Designing a minibinder against Hippea pyruvate/ketoisovalerate oxidoreductase

The starting design is a 64-residue minibinder that lays its second helix and the flanking loops against pyruvate/ketoisovalerate oxidoreductase from Hippea. All structures and binding effects here are computational predictions, with no experimental measurements behind them.

Target sequence, possibly a single domain of the enzyme: MKIVILGVGGMGAISLSKTIASMAISKGLSVKSSEIHGMAKKGGLVEIQMKVGEGLNGVVLQGEADFVIVLDERYREYGFAFLKKEGRLLMAEANVREQIAKEFGDVKFVSSYILGLFVKLGDVFIKDDALEVLRNFKDADKNLMAFGRGLK

Starting binder sequence: MTRLEELMKELVLPPFPKDKAKAKRYAEALKKFAEEYGPMFMTEEEREEIIRLLEEYLEELENQ

Structure prediction before any mutation:
């Protein structure tokens, strides 16, 4: 499984990548990853490339990704370049991002909503895989609520 | 709680399952990740410590 995560600092891109890695590792799957662009702390582009259960390295080329996760809509078109023919792009709509920021007090919880969308696809991971990781988060209650919203 | 369990909790990793074969697969996957890709996930000190602790854990599992 080849995954690309695109966001800016403060949107939870690194946290989402760690959650996916933790879910995979806890199931005994290999994880290979690389951070290609920007610094998460400064609001610049964060691009994380991941391979789960396959590959020799963490590099995902254009047209190869099974999943592209877009945390900031400015990178949607750039994200599409990574998708393979039948790949999936996951993104929170602006109104959902605004609702989550208002309800939970921080837009970073959008990453757990998108994790819900990702797990809903029912491919490699199930609900319990994510719950085992998220319950150990700081602010676990908010992350679990956002995840549940995405899982619906 | 063992030091390995504490460090895994600090790194936001689920605990080992009771099933020995699943625990072995988890520990092996985690050790390989820490060896090759750990810098994004953990500090250098955490990486060195968790690799050593996982080696001990895997040895203990084989002796059971």
């Amino acid at each position: 499984m080849k995954i690309v995560i695109l966001g800016v600092g403060g949107m939870g891109a690194i946290s989402l990548s760690k959650t996916i890695a933790s879910m995979a590792i806890s199931k005994g799957l290999s994880v290979k990853s690389s951070e290609i662009h920007g610094m998460a702390k400064k609001g610049g582009l964060v691009e994380i490339q991941m391979k789960v259960g396959e590959g020799l390295n963490g590099v995902v080329l254009q047209g190869e990704a099974d999943f592209v996760i877009v945390l900031d809509e400015r990178y949607r078109e750039y994200g599409f370049a990574f998708l393979k023919k039948e790949g999936r792009l996951l993104m929170a709509e602006a109104n959902v991002r605004e609702q989550i920021a208002k309800e939970f007090g921080d837009v970073k919880f959008v990453s757990s909503y998108i994790l819900g969308l990702f797990v809903k696809l029912g491919d490699v991971f199930i609900k319990d895989d994510a719950l085992e990781v998220l319950r150990n988060f700081k602010d676990a209650d908010k992350n679990l609520m956002a995840f549940g919203r995405g899982l619906k | 709680m063992t030091r390995l369990e504490e460090l895994m909790k600090e790194l936001v990793l689920p605990p080992f399952p009771k099933d020995k074969a699943k625990a072995k697969r988890y520990a092996e996957a985690l050790k390989k990740f820490a060896e090759e890709y750990g810098p994004m996930f953990m500090t250098e000190e955490e990486r060195e410590e968790i690799i050593r602790l996982l080696e001990e854990y895997l040895e203990e599992l084989e002796n059971q």

The binder's second helix gathers Tyr26, Ala29, Leu30 and Phe33 around target Ile25. In the preceding loop, binder Val12, Leu13 and Pro14 rest on a patch that includes target Ser22, Val133 and Phe137. Beyond the helix, binder Glu36 forms a salt bridge with target Lys32, Tyr37 lies against target Lys32 and Ser33, and Phe41 meets target Lys18. Each trial makes substitutions in the parent, the best design so far, and is compared with it.

1. What does F33I do in the binder's second helix? Prediction: The variant underperforms the parent in silico by a wide margin. Phe33 rests on target Ile25 and Val31, whereas the isoleucine variant has no reliable placement on the target. Isoleucine is also hydrophobic, but it is shorter and branches near the backbone, so it probably cannot stand in for a flat ring.

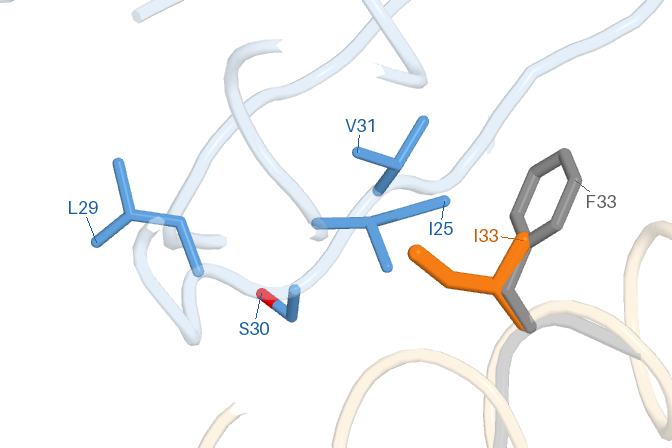
F33I, with the variant laid onto the parent's pose near target Ile25 and Val31; in close-ups the old side chain is gray, the new one orange and target residues blue. Only one of the repeated predictions is pictured each time, with dashes for its possible hydrogen bonds; the text goes by what most predictions agree on, which may be fewer bonds.

2. How does V12P fare in the loop before that helix? Prediction: It performs on a par with the parent in silico and is not kept. Proline gives up valine's backbone hydrogen bond to target Ser22 and its contact with Asn136, but touches target Lys18, Ser22, Val133 and Phe137. Binder Glu10 and Leu11 also engage target Lys18, so gains may offset losses.

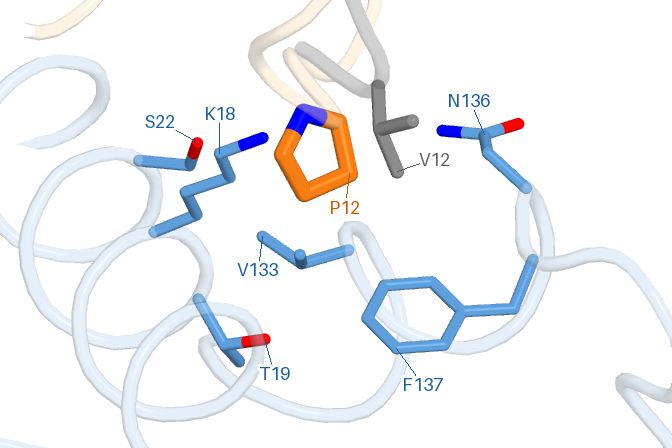
V12P beside target Lys18, Ser22, Val133, Asn136 and Phe137.

3. What follows from E36A, just past the helix? Prediction: The modelled interface is essentially unchanged, and the parent stays. Binder Glu36 forms a salt bridge with target Lys32, which alanine only grazes. This charge pair appears to add little, perhaps because water competes for both partners.

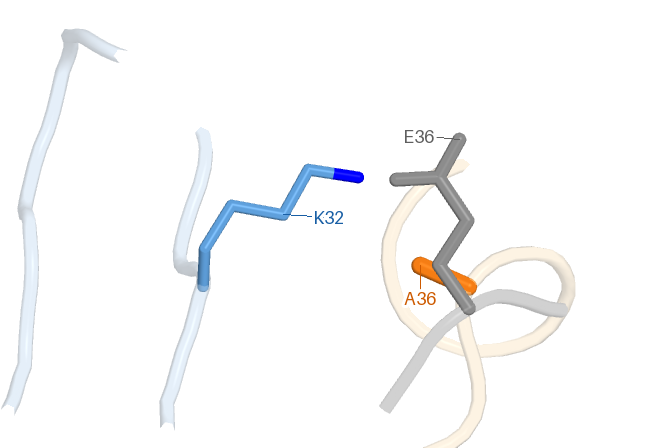
E36A beside target Lys32.

4. What is the effect of K32E in the binder's helix? Prediction: The modelled interface improves, and this variant becomes the parent. The binder's Lys32 has no lasting contact with the target, while its replacement forms a salt bridge with the target's own Lys32. Exchanging a like charge for an opposite one plausibly explains the gain. Binder Phe41 also picks up target Ser17.

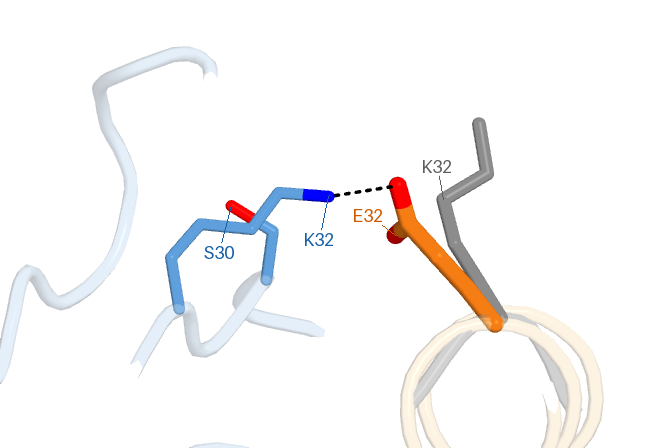
K32E on the binder, beside target Ser30 and Lys32.

5. How do F33M and E36S perform together? Prediction: The pair underperforms badly in silico. Binder Met33 keeps target Ile25 but misses Val31, and Ser36 only brushes target Lys32 in place of the salt bridge. Binder Met40 loses target Glu35, and Phe41 loses target Ser17. Since removing the acid at 36 was harmless earlier, the missing ring is the likelier cause, though this trial does not isolate it.

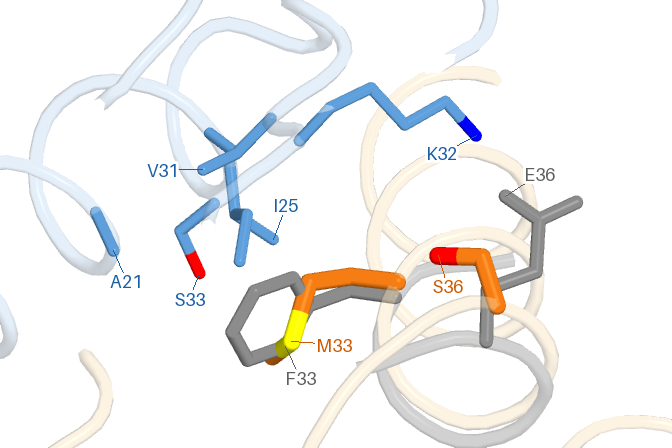
F33M and E36S near target Ile25, Val31, Lys32 and Ser33.

6. What happens with E32Y? Prediction: The modelled interface deteriorates sharply. The binder's Glu32 pairs with target Lys32, but with tyrosine no dependable pose emerges. Losing the salt bridge is probably only part of the reason, because the starting design docks without it. The bulky ring may also be hard to accommodate here.

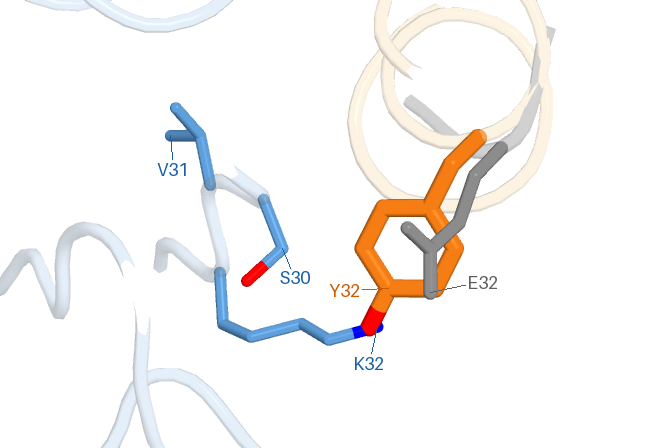
E32Y, with the variant laid onto the parent's pose near target Ser30, Val31 and Lys32.

7. Where does L30I leave the design? Prediction: It falls far short of the parent in silico. Binder Leu30 lies against target Ile25, and the isoleucine variant cannot be placed with confidence. The side chains are the same size, which points to shape: branching next to the backbone may disturb the helix or its fit to the target.

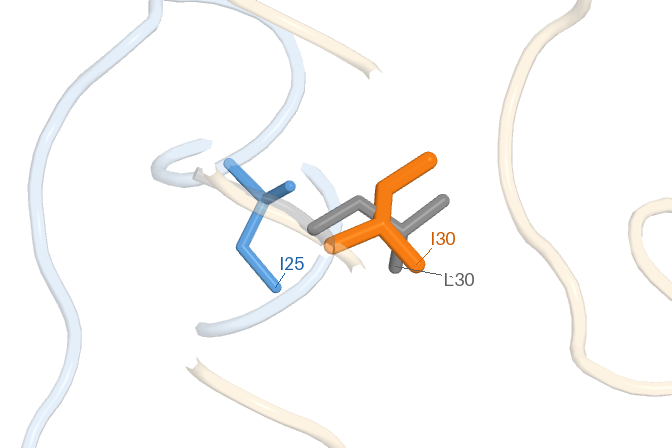
L30I beside target Ile25.

8. What does G38D bring to the loop after the helix? Prediction: The variant outperforms the parent in silico and replaces it. Glycine makes no persistent contact, whereas aspartate hydrogen-bonds to Ser33 on a target strand. Binder Glu36 now also rests on target Lys32 and Met40 reaches target Ile14, while Tyr37 leaves target Ser33. A short polar side chain may help anchor a loop that glycine leaves flexible.

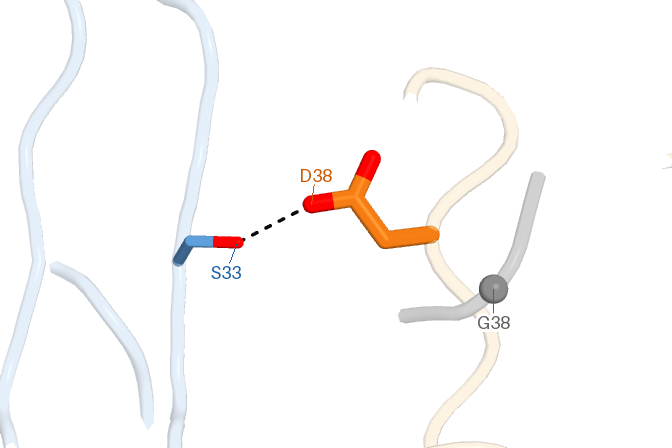
G38D beside target Ser33.

9. What comes of combining F33Y with E36S? Prediction: The modelled interface improves, and both substitutions are carried forward. Binder Tyr33 preserves the packing on target Ile25 and Val31 and adds a hydrogen bond to target Ser33. Binder Ser36 touches target Lys32 without a salt bridge. Binder Glu32 gains a hydrogen bond to target Ser30, and Asp38 trades its earlier bond for one from its own backbone to target Ser33 and another to the backbone of target Glu35. Binder Val12 loses its bond to target Ser22, and Met40 leaves target Ile14. A ring with a polar tip plausibly suits this mixed surface, but neither substitution is tested alone.

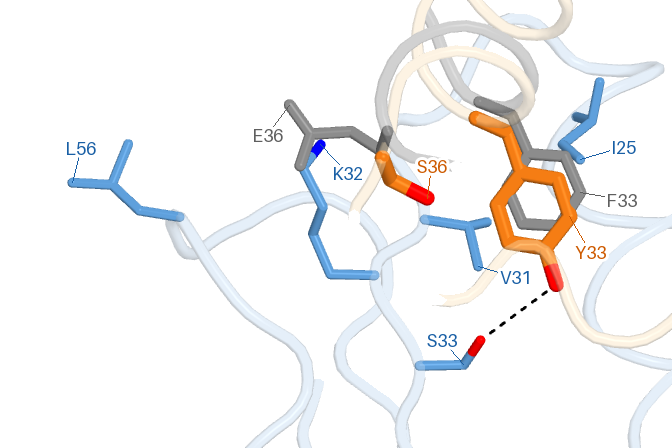
F33Y and E36S near target Ile25, Val31, Lys32, Ser33 and Leu56.

10. How does the binder respond to V12G? Prediction: The modelled interface holds about level, so valine stays. Binder Val12 sits against target Asn136 and Phe137, while glycine makes only glancing contact with target Lys18 and Val133. Taken with the proline result, this suggests that valine's packing contributes little.

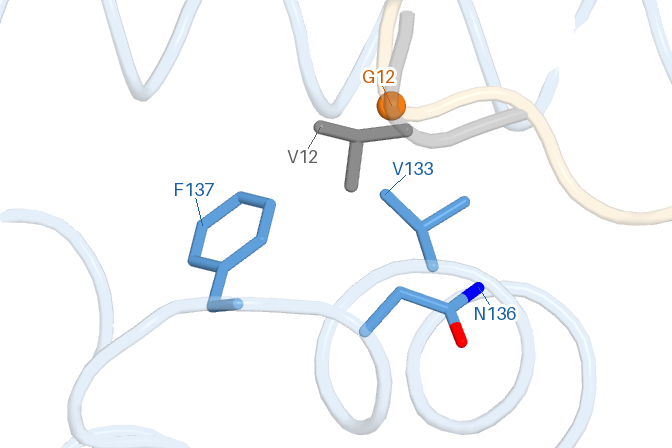
V12G near target Val133, Asn136 and Phe137.

11. What about V12L together with L13A? Prediction: In silico, the variant underperforms heavily. In the parent, Val12 meets target Asn136 and Phe137 and Leu13 covers target Ser22, but the variant finds no convincing pose. Position 12 has accepted other changes, which casts suspicion on shortening Leu13. Crowding by the larger leucine at 12 remains possible too.

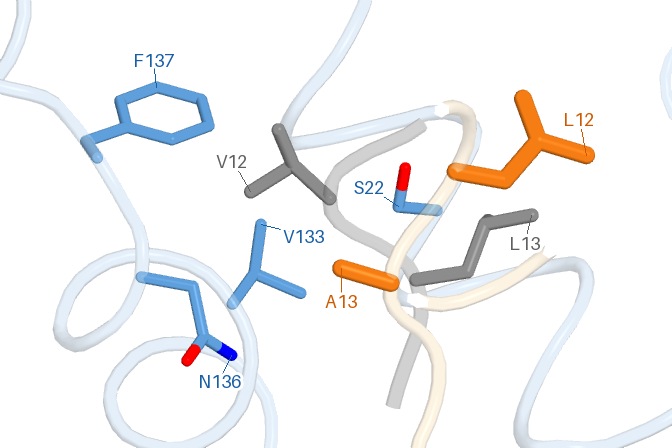
V12L and L13A, with the variant laid onto the parent's pose near target Ser22, Val133, Asn136 and Phe137.

12. What does F41T change in the loop after the helix? Prediction: The modelled interface deteriorates. Threonine still touches target Lys18, as phenylalanine does, but hydrogen bonds vanish from binder Glu32 to target Ser30 and from binder Tyr33 to target Ser33. Binder Asp38 bonds to target Ser33 differently, no longer through its backbone. The broad ring may lie along the lysine's hydrocarbon stem and steady the neighboring contacts.

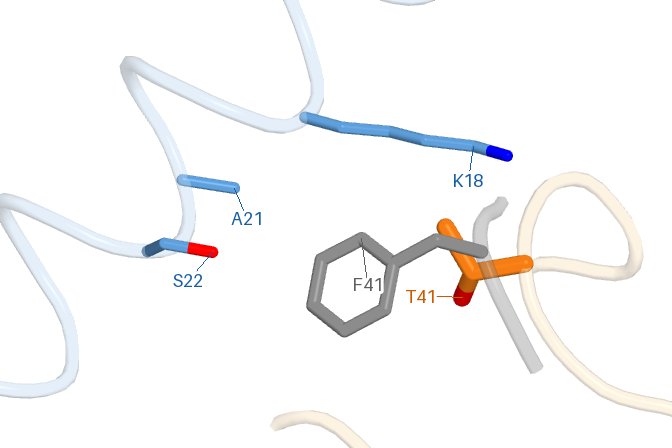
F41T near target Lys18, Ala21 and Ser22.

13. How does E32D paired with F41E compare? Prediction: This variant underperforms the parent in silico. Binder Asp32 retains the salt bridge to target Lys32 but lacks the hydrogen bond to target Ser30. Binder Glu41 keeps contact with target Lys18 and adds a salt bridge to it. Meanwhile, binder Tyr33 and the Asp38 backbone lose their bonds to target Ser33, and Ser36 leaves target Lys32. The pairing does not show which substitution is responsible.

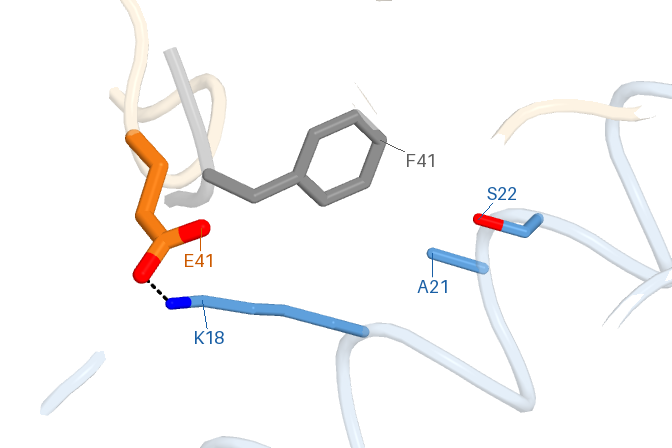
F41E near target Lys18, Ala21 and Ser22.

14. What results from L30W with F41Q? Prediction: A large deterioration of the modelled interface follows. Binder Trp30 still meets target Ile25 and Gln41 still meets target Lys18, yet Asp38 loses its bonds to target Ser33 and Glu35, and Met40 leaves target Ile48. Tryptophan's bulk could shift the helix, and glutamine lacks the ring at 41. Either or both may unsettle the loop.

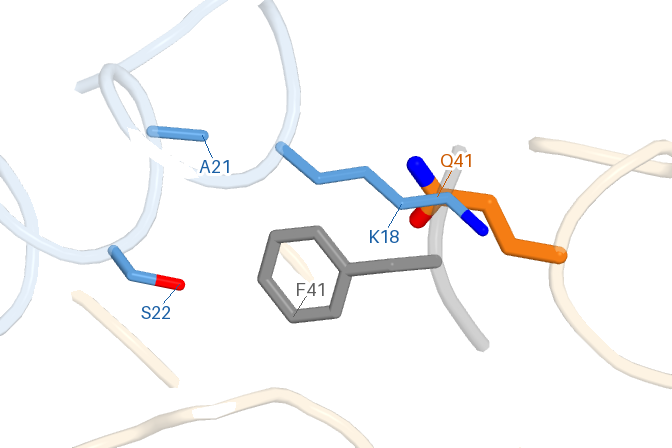
F41Q near target Lys18, Ala21 and Ser22.

15. How do Y26D and M40F work out? Prediction: Together they underperform the parent in silico by a long way. Binder Asp26 keeps target Ser26 and hydrogen-bonds to the backbone of target Gly28, but abandons Ile25. Binder Phe40 extends methionine's contacts with target Ser33 and Ile48 to Ile14, Ser17, Lys18 and Met50. Binder Val12 and Arg25 gain contacts as well, while Glu32 loses its bond to target Ser30. Uncovering target Ile25 may outweigh these additions, although the phenylalanine could also fit poorly.

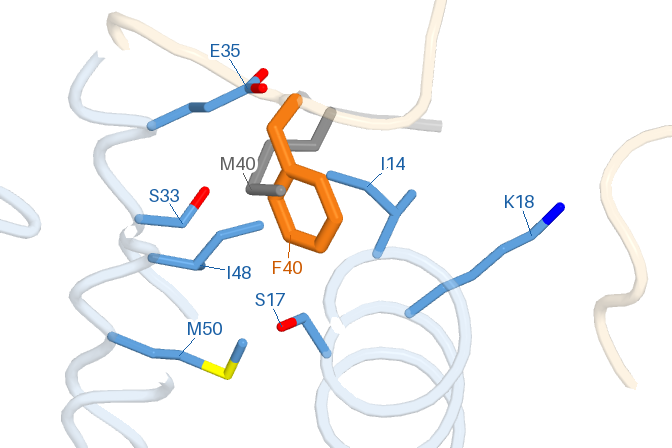
M40F among target Ile14, Ser17, Lys18, Ser33, Ile48 and Met50.

16. What does Y26N do by itself? Prediction: The modelled interface deteriorates. Asparagine stays against target Ser26 and hydrogen-bonds to the backbone of target Ser26 and Gly28, but gives up tyrosine's contact with Ile25. Binder Arg25 gains target Gly28, and Glu32 again loses its bond to target Ser30. As with aspartate, polar bonds seem a poor exchange for a ring covering a hydrophobic side chain.

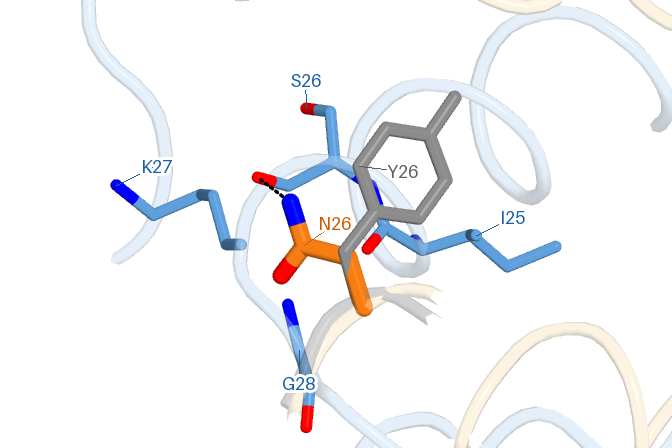
Y26N near target Ile25, Ser26, Lys27 and Gly28.

17. And F41E on its own? Prediction: It underperforms in silico, leaving the parent in place. Glutamate keeps the contact with target Lys18 and adds a salt bridge, but binder Glu32 and Tyr33 lose their hydrogen bonds to target Ser30 and Ser33. This substitution could therefore account for the decline in trial 13 without help from E32D. The ring apparently offers more here than a matching charge.

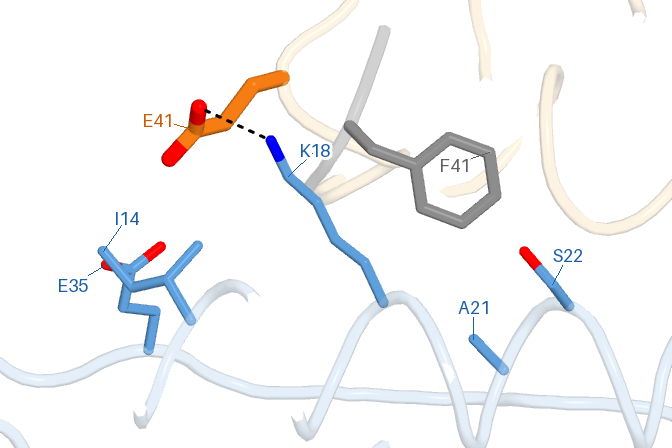
F41E near target Ile14, Lys18, Ala21, Ser22 and Glu35.

The best design overall comes from trial 9 and carries K32E, F33Y, E36S and G38D. It greatly outperforms the starting design in silico, and its interface is modelled with confidence.

Final binder sequence: MTRLEELMKELVLPPFPKDKAKAKRYAEALKEYAESYDPMFMTEEEREEIIRLLEEYLEELENQ

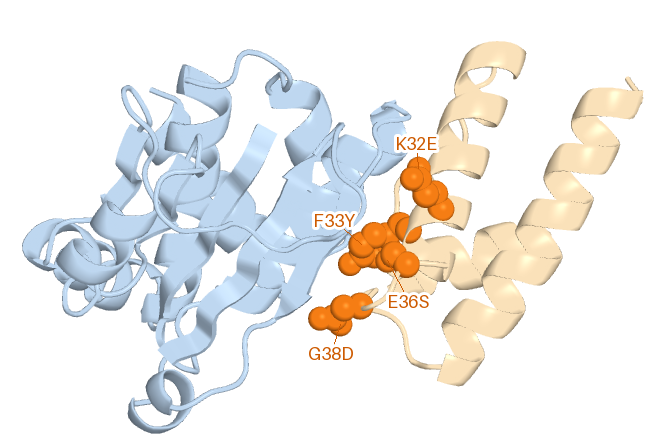
The whole final complex, with the target pale blue, the binder pale orange and the side chains that differ from the start shown as orange spheres.

What does this target want from a binder? The predictions favor a close hydrophobic fit around target Ile25, supplied by binder Tyr26, Ala29, Leu30 and an aromatic residue at 33. Tyrosine at 33 can also bond to target Ser33. Beside this patch, they favor glutamate at binder position 32, facing target Lys32 and Ser30, and aspartate at 38, facing the strand from target Ser33 to Glu35. Phenylalanine is preferred at binder position 41, against target Lys18. Binder positions 12 and 36 accept small side chains, while Leu13 and Met40 are reasonable to retain, though neither is changed alone.

The predictions argue against removing the rings at binder positions 26, 33 and 41, or placing isoleucine at 30 or tyrosine at 32. An added salt bridge or hydrogen bond is no guarantee of better predicted binding, especially when it costs an aromatic side chain that already fits.